Side-chain replacements in a minibinder for a rhodanese domain

The target is a rhodanese domain-containing protein from Bacteroidota, possibly just one domain of it: METKMLISRKGVAYQVEGIAVPEVLDLLREPVNFFDVREPKDYSLAAVDHPSLQNIPILTLLEKLESFDRNQKYLIVDMDGTLAWKAANMLLYNDFRDVHFIAGGMIQWKNSGQPIKGRLADLLSDCHDGSSCGGCSCGCND

The starting binder is a helical miniprotein of 93 residues: NKYLEAIELVKEKLKSLIKEFFEEPGKNPDFEEFLEKAKEIIDEVVEEDYGIDNPDELALILLDAIGDNPEAINLLEELVKYIKKKYKKKKKQ

Folding the sequences together gives this model.
């Protein structure tokens, strides 16, 4: 995927950058708006287990952009990074100053040994030890 | 399943439109024409009763069809507003 400089609504150049889990952990030691942008039904099944995490669906985020402080830090997550990228782009385009997303999403968070919660959390944990098939090496060698 | 077929039809219409306006080499996108044509697809979906019952569902189909095209994503706010307005009109009638 090409990383191309984009231009915000006010004419400021930006890039949408994903960060790896070690950097995510460093960022989470400070105050940050940590948003899972999936729909509640998907969020409730499995999500990052962190006290700062809020479920702000991407369409809600878009509709209520003016209610968020553009000068605060934002960290965005979804299942695999694809929706989170879109959400991060929406914020940066609207002149939010400090926005990152978790590269590889919740899948990469789980595969890095970090905790998840939700109704299917135990089922997803059986792929915990591997990262080669999207997070599972023991039963996903297809 | 007729519902899943309707979703795929709408997604393919939107993907084709996005490709026409944003992915052709050497073409400067006409954002107003894109928005007009996207609104025509939205009108068709709502008026022909494709079985997509709420505005958020259609908005999420649109978002998925856009993929990672940043120019189309940046026009999404206007299209989502249009979708919600269109569904409100249908409810009142």
């Amino acid at each position: 995927m090409e990383t191309k400089m984009l231009i915000s609504r006010k004419g400021v150049a930006y890039q949408v950058e994903g960060i790896a889990v070690p950097e995510v952990l460093d960022l989470l030691r400070e105050p940050v708006n940590f948003f899972d942008v999936r729909e509640p039904k998907d969020y409730s099944l499995a999500a990052v287990d962190h006290p700062s995490l809020q479920n702000i669906p991407i369409l809600t985020l878009l509709e209520k952009l003016e209610s968020f402080d553009r000068n605060q830090k934002y960290l965005i997550v979804d299942m695999d990074g694809t929706l989170a990228w879109k959400a991060a782009n929406m914020l940066l385009y609207n002149d939010f100053r400090d926005v990152h997303f978790i590269a590889g999403g919740m899948i990469q968070w789980k595969n890095s040994g970090q905790p998840i919660k939700g109704r299917l959390a135990d089922l997803l944990s059986d792929c915990h030890d591997g990262s080669s098939c999207g997070g599972c090496s023991c039963g996903c060698n297809d | 399943n007729k519902y899943l077929e309707a979703i795929e039809l709408v997604k393919e219409k939107l993907k084709s439109l996005i490709k026409e306006f944003f992915e052709e080499p050497g073409k400067n996108p006409d954002f107003e024409e894109f928005l007009e044509k996207a609104k025509e697809i939205i009108d068709e979906v709502v008026e022909e009763d494709y079985g997509i019952d709420n505005p958020d569902e259609l908005a999420l189909i649109l978002l998925d069809a856009i993929g990672d095209n940043p120019e189309a994503i940046n026009l999404l706010e206007e299209l989502v507003k249009y979708i919600k307005k269109k569904y409100k009109k249908k409810k009142k009638q």

The target site comprises helical residues Ile58, Leu59, Leu62, Glu63, Leu83, Trp85, Lys86, Asn89, Met90 and Tyr93, and loop residues Lys4, Leu6, Tyr14 and Glu39. All structures and outcomes here are computed by a model, plausible but untested by experiment. Each trial makes replacements in the binder and is compared with the parent sequence, the best design so far.

What does alanine in place of Lys92, in helix 4, do? The starting binder has no reliable placement on the target, so the lysine has no known partner. Predicted binding is essentially unchanged, and the placement stays uncertain.

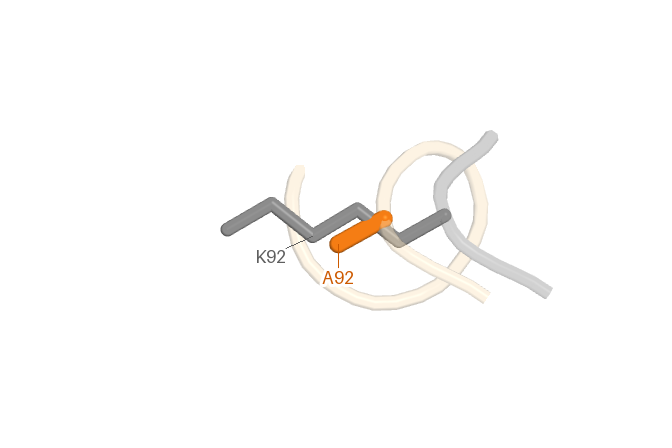
Alanine in place of Lys92, with no target residue near enough to draw; close-ups show old side chains gray, new ones orange and target residues blue. Dashes in these pictures mark polar contacts in a single prediction; the discussion ignores those that don't recur across predictions.

What about isoleucine in place of Ala59 and tryptophan in place of Leu63, two helix 3 residues without established contacts? The pair is predicted to impair binding. The added hydrophobic bulk yields no dependable pose, so contacts cannot say why.

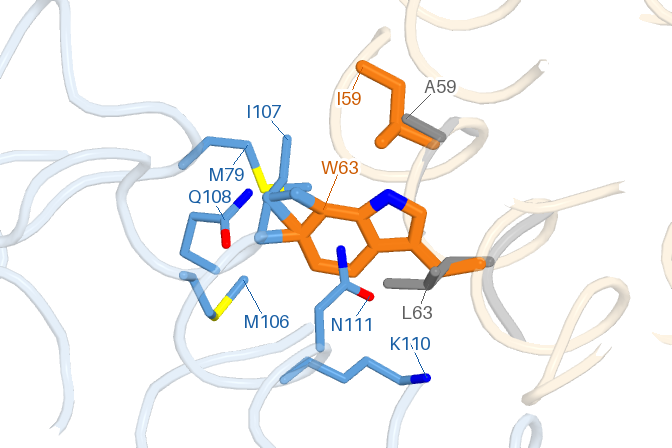
Isoleucine 59 and tryptophan 63 with target Met79, Met106 and Ile107, the old binder overlaid on the new pose.

How does helix 4 take serine in place of Ile73 and lysine in place of Glu77, neither with a known partner? This variant is less likely to bind, by the model. It too remains unplaced, leaving the cause open.

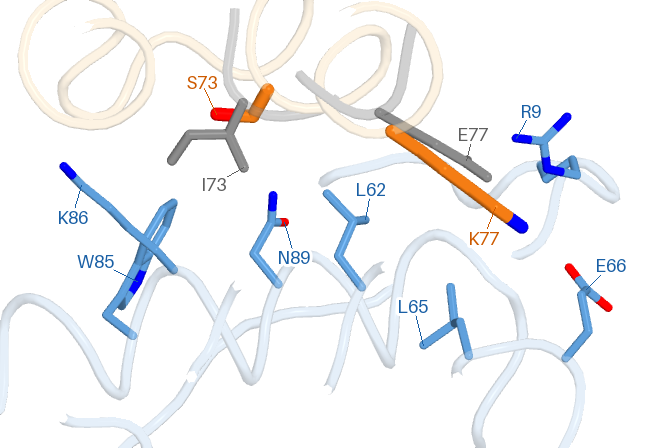
Serine 73 and lysine 77 with target Leu62, Trp85 and Lys86.

Does anything follow from methionine in place of Leu60 and aspartate in place of Pro70, in helices 3 and 4? Neither original has a defined contact. The score is about level, and docking is still unresolved.

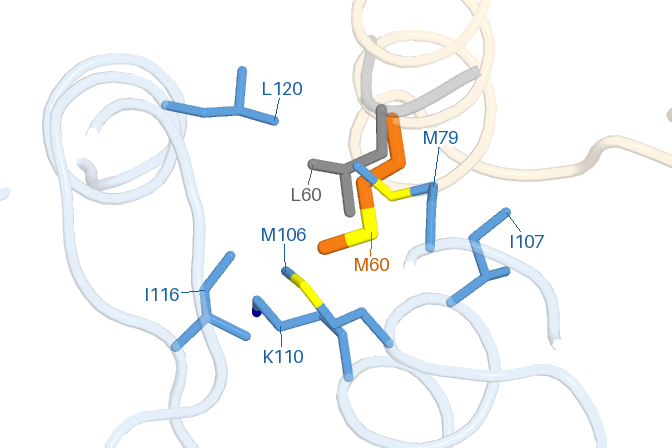
Methionine 60 with target Met79, Met106 and Ile107, the old binder overlaid on the new pose.

And methionine in place of Leu63 with lysine in place of Glu77, again without established partners? These are expected to reduce affinity. No trustworthy interface emerges to explain it.

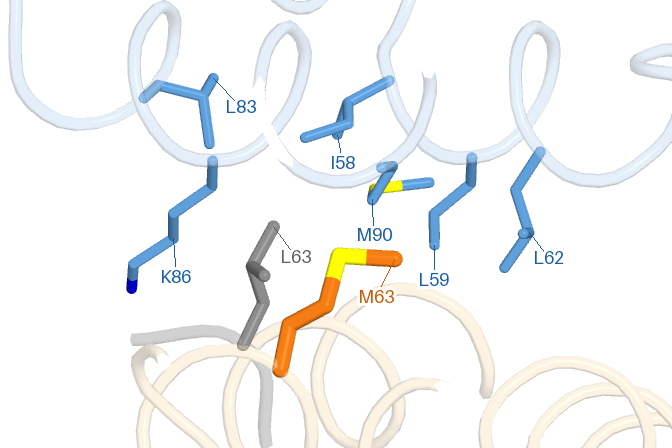
Methionine 63 with target Ile58, Lys86 and Met90.

What comes of alanine in place of Glu77, still without a known contact? This replacement is predicted to improve binding greatly, and it enters the parent sequence. The binder now docks convincingly, with Ala77 against target Leu62. A long charged side chain probably fits poorly beside that leucine, which would also account for lysine failing to help.

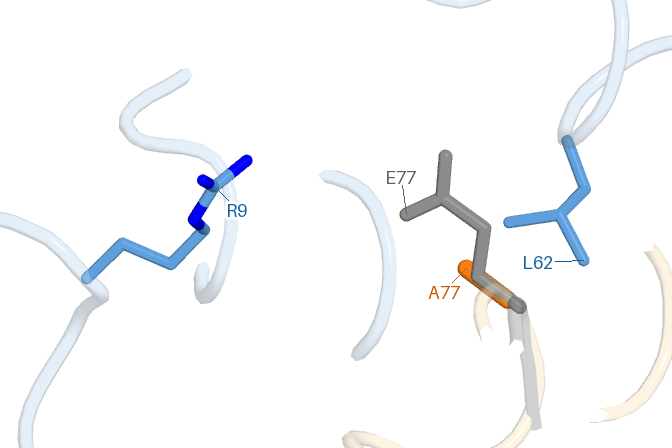
Alanine 77 with target Arg9 and Leu62.

What of alanine in place of Pro70 and arginine in place of Glu71? In helix 4, the proline rests on target Leu6 and the glutamate grazes target Lys4. The pair is superior by the score and is carried forward. Ala70 keeps the Leu6 contact, but Arg71 brings a like charge near Lys4, and binder Val80 leaves target Leu62. These contacts do not explain the gain.

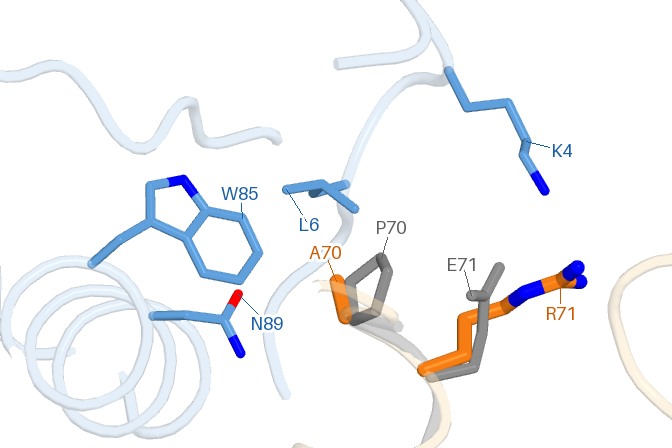
Alanine 70 and arginine 71 with target Lys4, Leu6 and Trp85.

What happens with alanine in place of Gly67 and phenylalanine in place of Ala70? The loop glycine brushes target Lys86, while the alanine lies on target Leu6. By the model, this binder is far less likely to bind. Its pose becomes unreliable. The ring may be too large, or the loop may need glycine's backbone freedom.

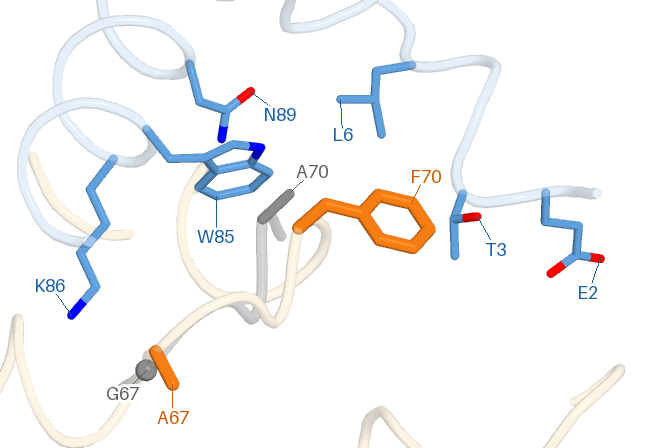
Alanine 67 and phenylalanine 70 with target Leu6, Trp85 and Lys86.

How about lysine in place of Leu60 and serine in place of Asp68? The leucine packs against target Glu39 and Leu59, the loop aspartate against target Trp85. Predicted binding is impaired. All those contacts become marginal, and binder Asp56 loses target Leu59. Lysine forms no salt bridge with Glu39, so packing seems to be surrendered for nothing.

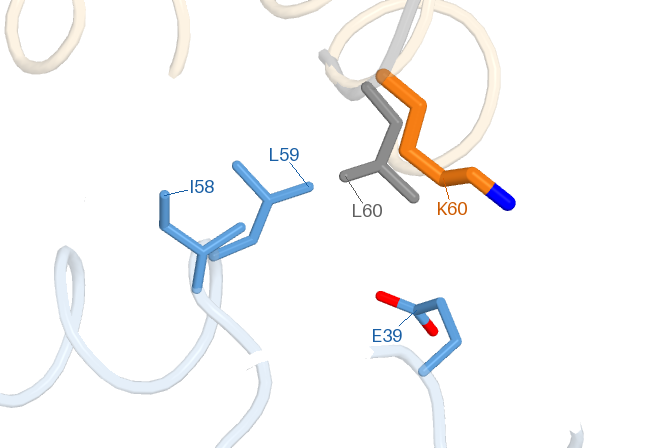
Lysine 60 with target Glu39, Ile58 and Leu59.

What follows from valine in place of Ile73 and threonine in place of Lys84? The isoleucine sits on target Trp85, Lys86 and Met90, and the lysine forms a salt bridge with target Glu63. The result is inferior by the score. The shorter Val73 misses Trp85, although binder Ala70 now reaches it, and Thr84 has no stable partner. Either loss could be responsible.

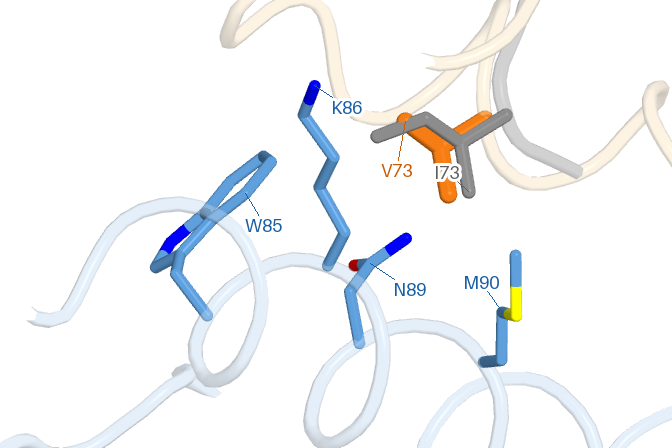
Valine 73 with target Trp85, Lys86 and Met90.

What do isoleucine in place of Asp68 and methionine in place of Asn74 bring? The aspartate touches target Trp85, while the asparagine hydrogen-bonds to target Tyr14 and Asn89 and leans on Tyr93. A sharp reduction in affinity is expected. The Trp85 and Tyr93 contacts survive at these positions, but the hydrogen bonds vanish, and binder Ile73 loses target Trp85 and Lys86. The missing amide is a likely contributor.

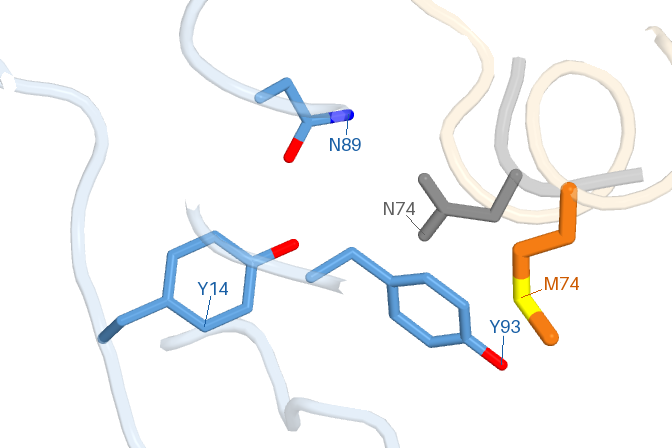
Methionine 74 with target Tyr14, Asn89 and Tyr93.

How do phenylalanine in place of Asp68 and methionine in place of Ala70 fare, where the originals meet target Trp85 and Leu6 respectively? They are predicted to impair binding severely. The binder no longer docks with any certainty. Both trials that enlarge Ala70 end this way, suggesting limited room, though neither isolates that position.

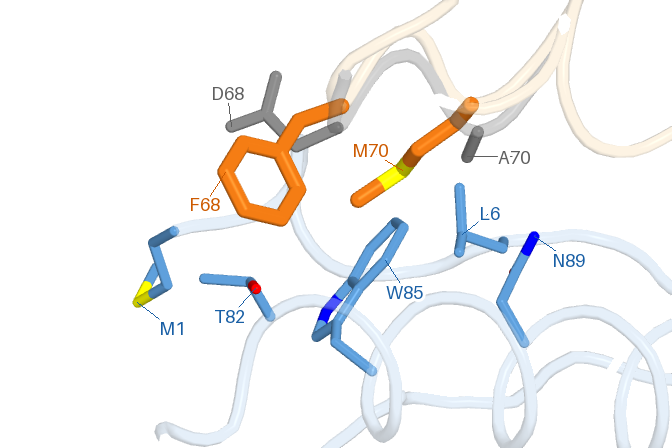
Phenylalanine 68 and methionine 70 with target Leu6, Trp85 and Asn89.

What about asparagine in place of Asp56 and leucine in place of Asp64, in helix 3? Asp56 lies against target Leu59, near the like charge of target Glu63, and Asp64 skims target Lys86. The variant is far inferior by the score. Asn56 only grazes its two neighbors, and Leu64 still skims Lys86. Looser packing or lost attraction to the lysine may matter, but the contacts explain little of so large a drop.

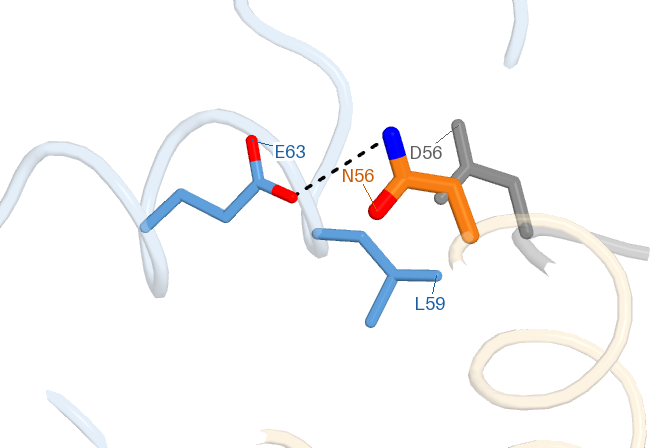
Asparagine 56 with target Leu59 and Glu63.

Where do valine in place of Leu60 and tyrosine in place of Arg71 lead? The leucine covers target Glu39 and Leu59, and the arginine stands near target Lys4. The model finds binding much less likely. Val60 retains only a faint touch on Leu59, and Tyr71 finds no lasting partner. Binder Asp56 and Ile73 also lose target Leu59 and Trp85 respectively. Valine may lack the reach, though tyrosine could share the cost.

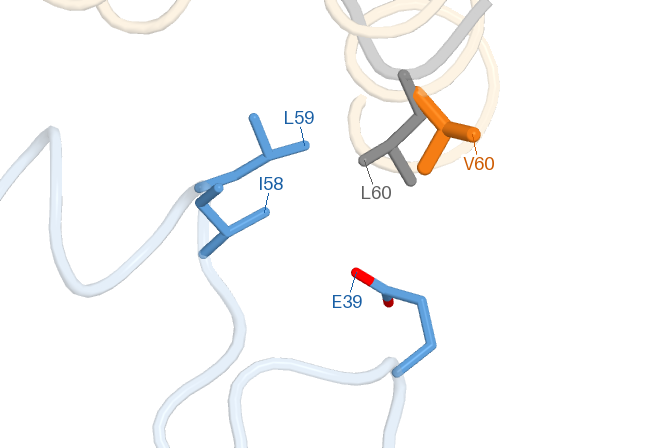
Valine 60 with target Glu39, Ile58 and Leu59.

What results from proline in place of Asp68 and phenylalanine in place of Leu76? The aspartate rests on target Trp85, and the leucine, in helix 4, on target Leu62. Together they are expected to enhance affinity greatly, and both join the parent sequence. Pro68 hardly meets Trp85, but Phe76 spans target Leu59, Leu62 and Met90, and binder Leu63 gains target Met90. The ring plausibly fills this hydrophobic patch and proline may stiffen the loop, but their shares cannot be separated.

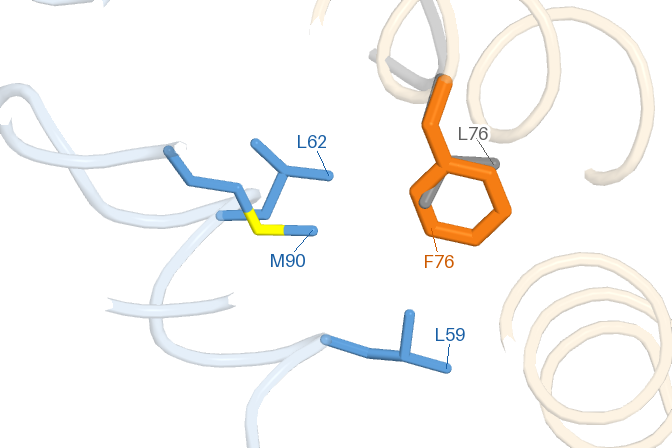
Phenylalanine 76 with target Leu59, Leu62 and Met90.

What does phenylalanine in place of Asn74 do, where the amide bonds to target Tyr14 and Asn89 beside Tyr93? On its own, it is predicted to impair binding heavily. The ring keeps Tyr93 but, like methionine, makes neither hydrogen bond, and binder Arg71 no longer sits near target Lys4. This spot apparently needs a compact polar partner.

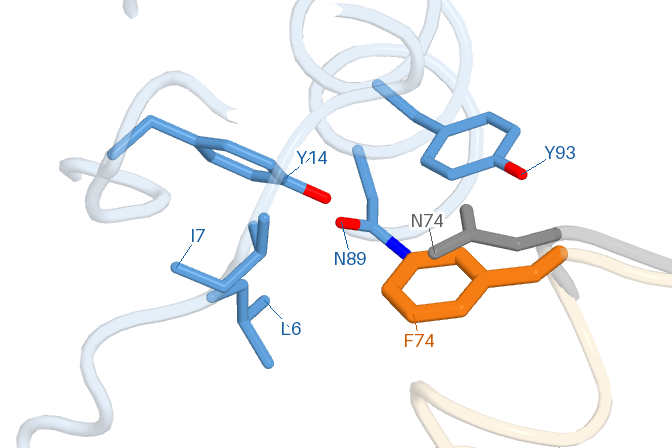
Phenylalanine 74 with target Tyr14, Asn89 and Tyr93.

And glutamate in place of Arg71, whose positive charge lies near target Lys4? Expected affinity is about the same, so the parent sequence keeps arginine. Glu71 does form a salt bridge with Lys4, but perhaps water competes for both charges. This hints that the earlier gain owes more to Ala70 than to Arg71, although the background has since changed.

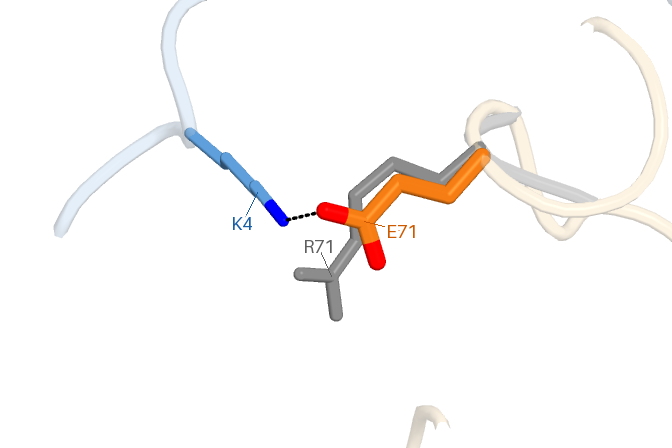
Glutamate 71 with target Lys4.

The best design carries Pro68, Ala70, Arg71, Phe76 and Ala77, has a confidently modelled interface, and is far superior to the start by the score: NKYLEAIELVKEKLKSLIKEFFEEPGKNPDFEEFLEKAKEIIDEVVEEDYGIDNPDELALILLDAIGPNARAINLFAELVKYIKKKYKKKKKQ

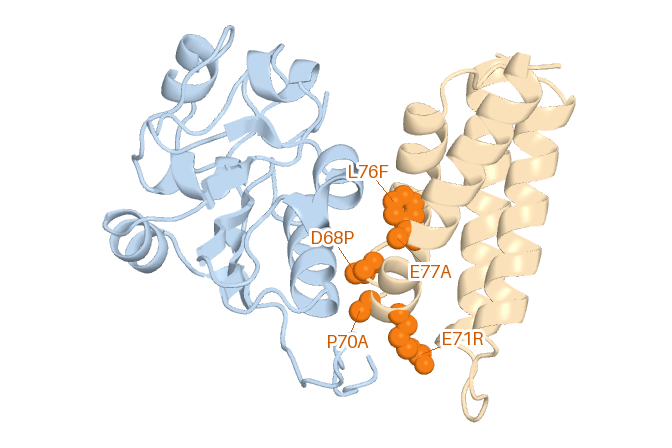
The final complex, target pale blue and binder pale orange, with side chains that differ from the start as orange spheres.

What does this target want? The predictions favor hydrophobic cover from helices 3 and 4 over target Leu59, Leu62 and Met90. On the binder, that means a small uncharged residue at 77, an aromatic ring at 76 (tested only with Pro68), and retention of Leu60, Leu63 and Ile73. They also favor binder Asn74 for hydrogen bonds to target Tyr14 and Asn89, and a small residue at 70 against target Leu6 and Trp85. Binder Lys84, paired with target Glu63, seems worth keeping, as do binder Asp56, Asp64 and Gly67, though none is tested alone.

The predictions argue most clearly against glutamate at binder position 77 and hydrophobic bulk at 74, and more tentatively against large residues at 70 or shorter ones at 60 and 73. The sign of the charge at 71 appears to matter little.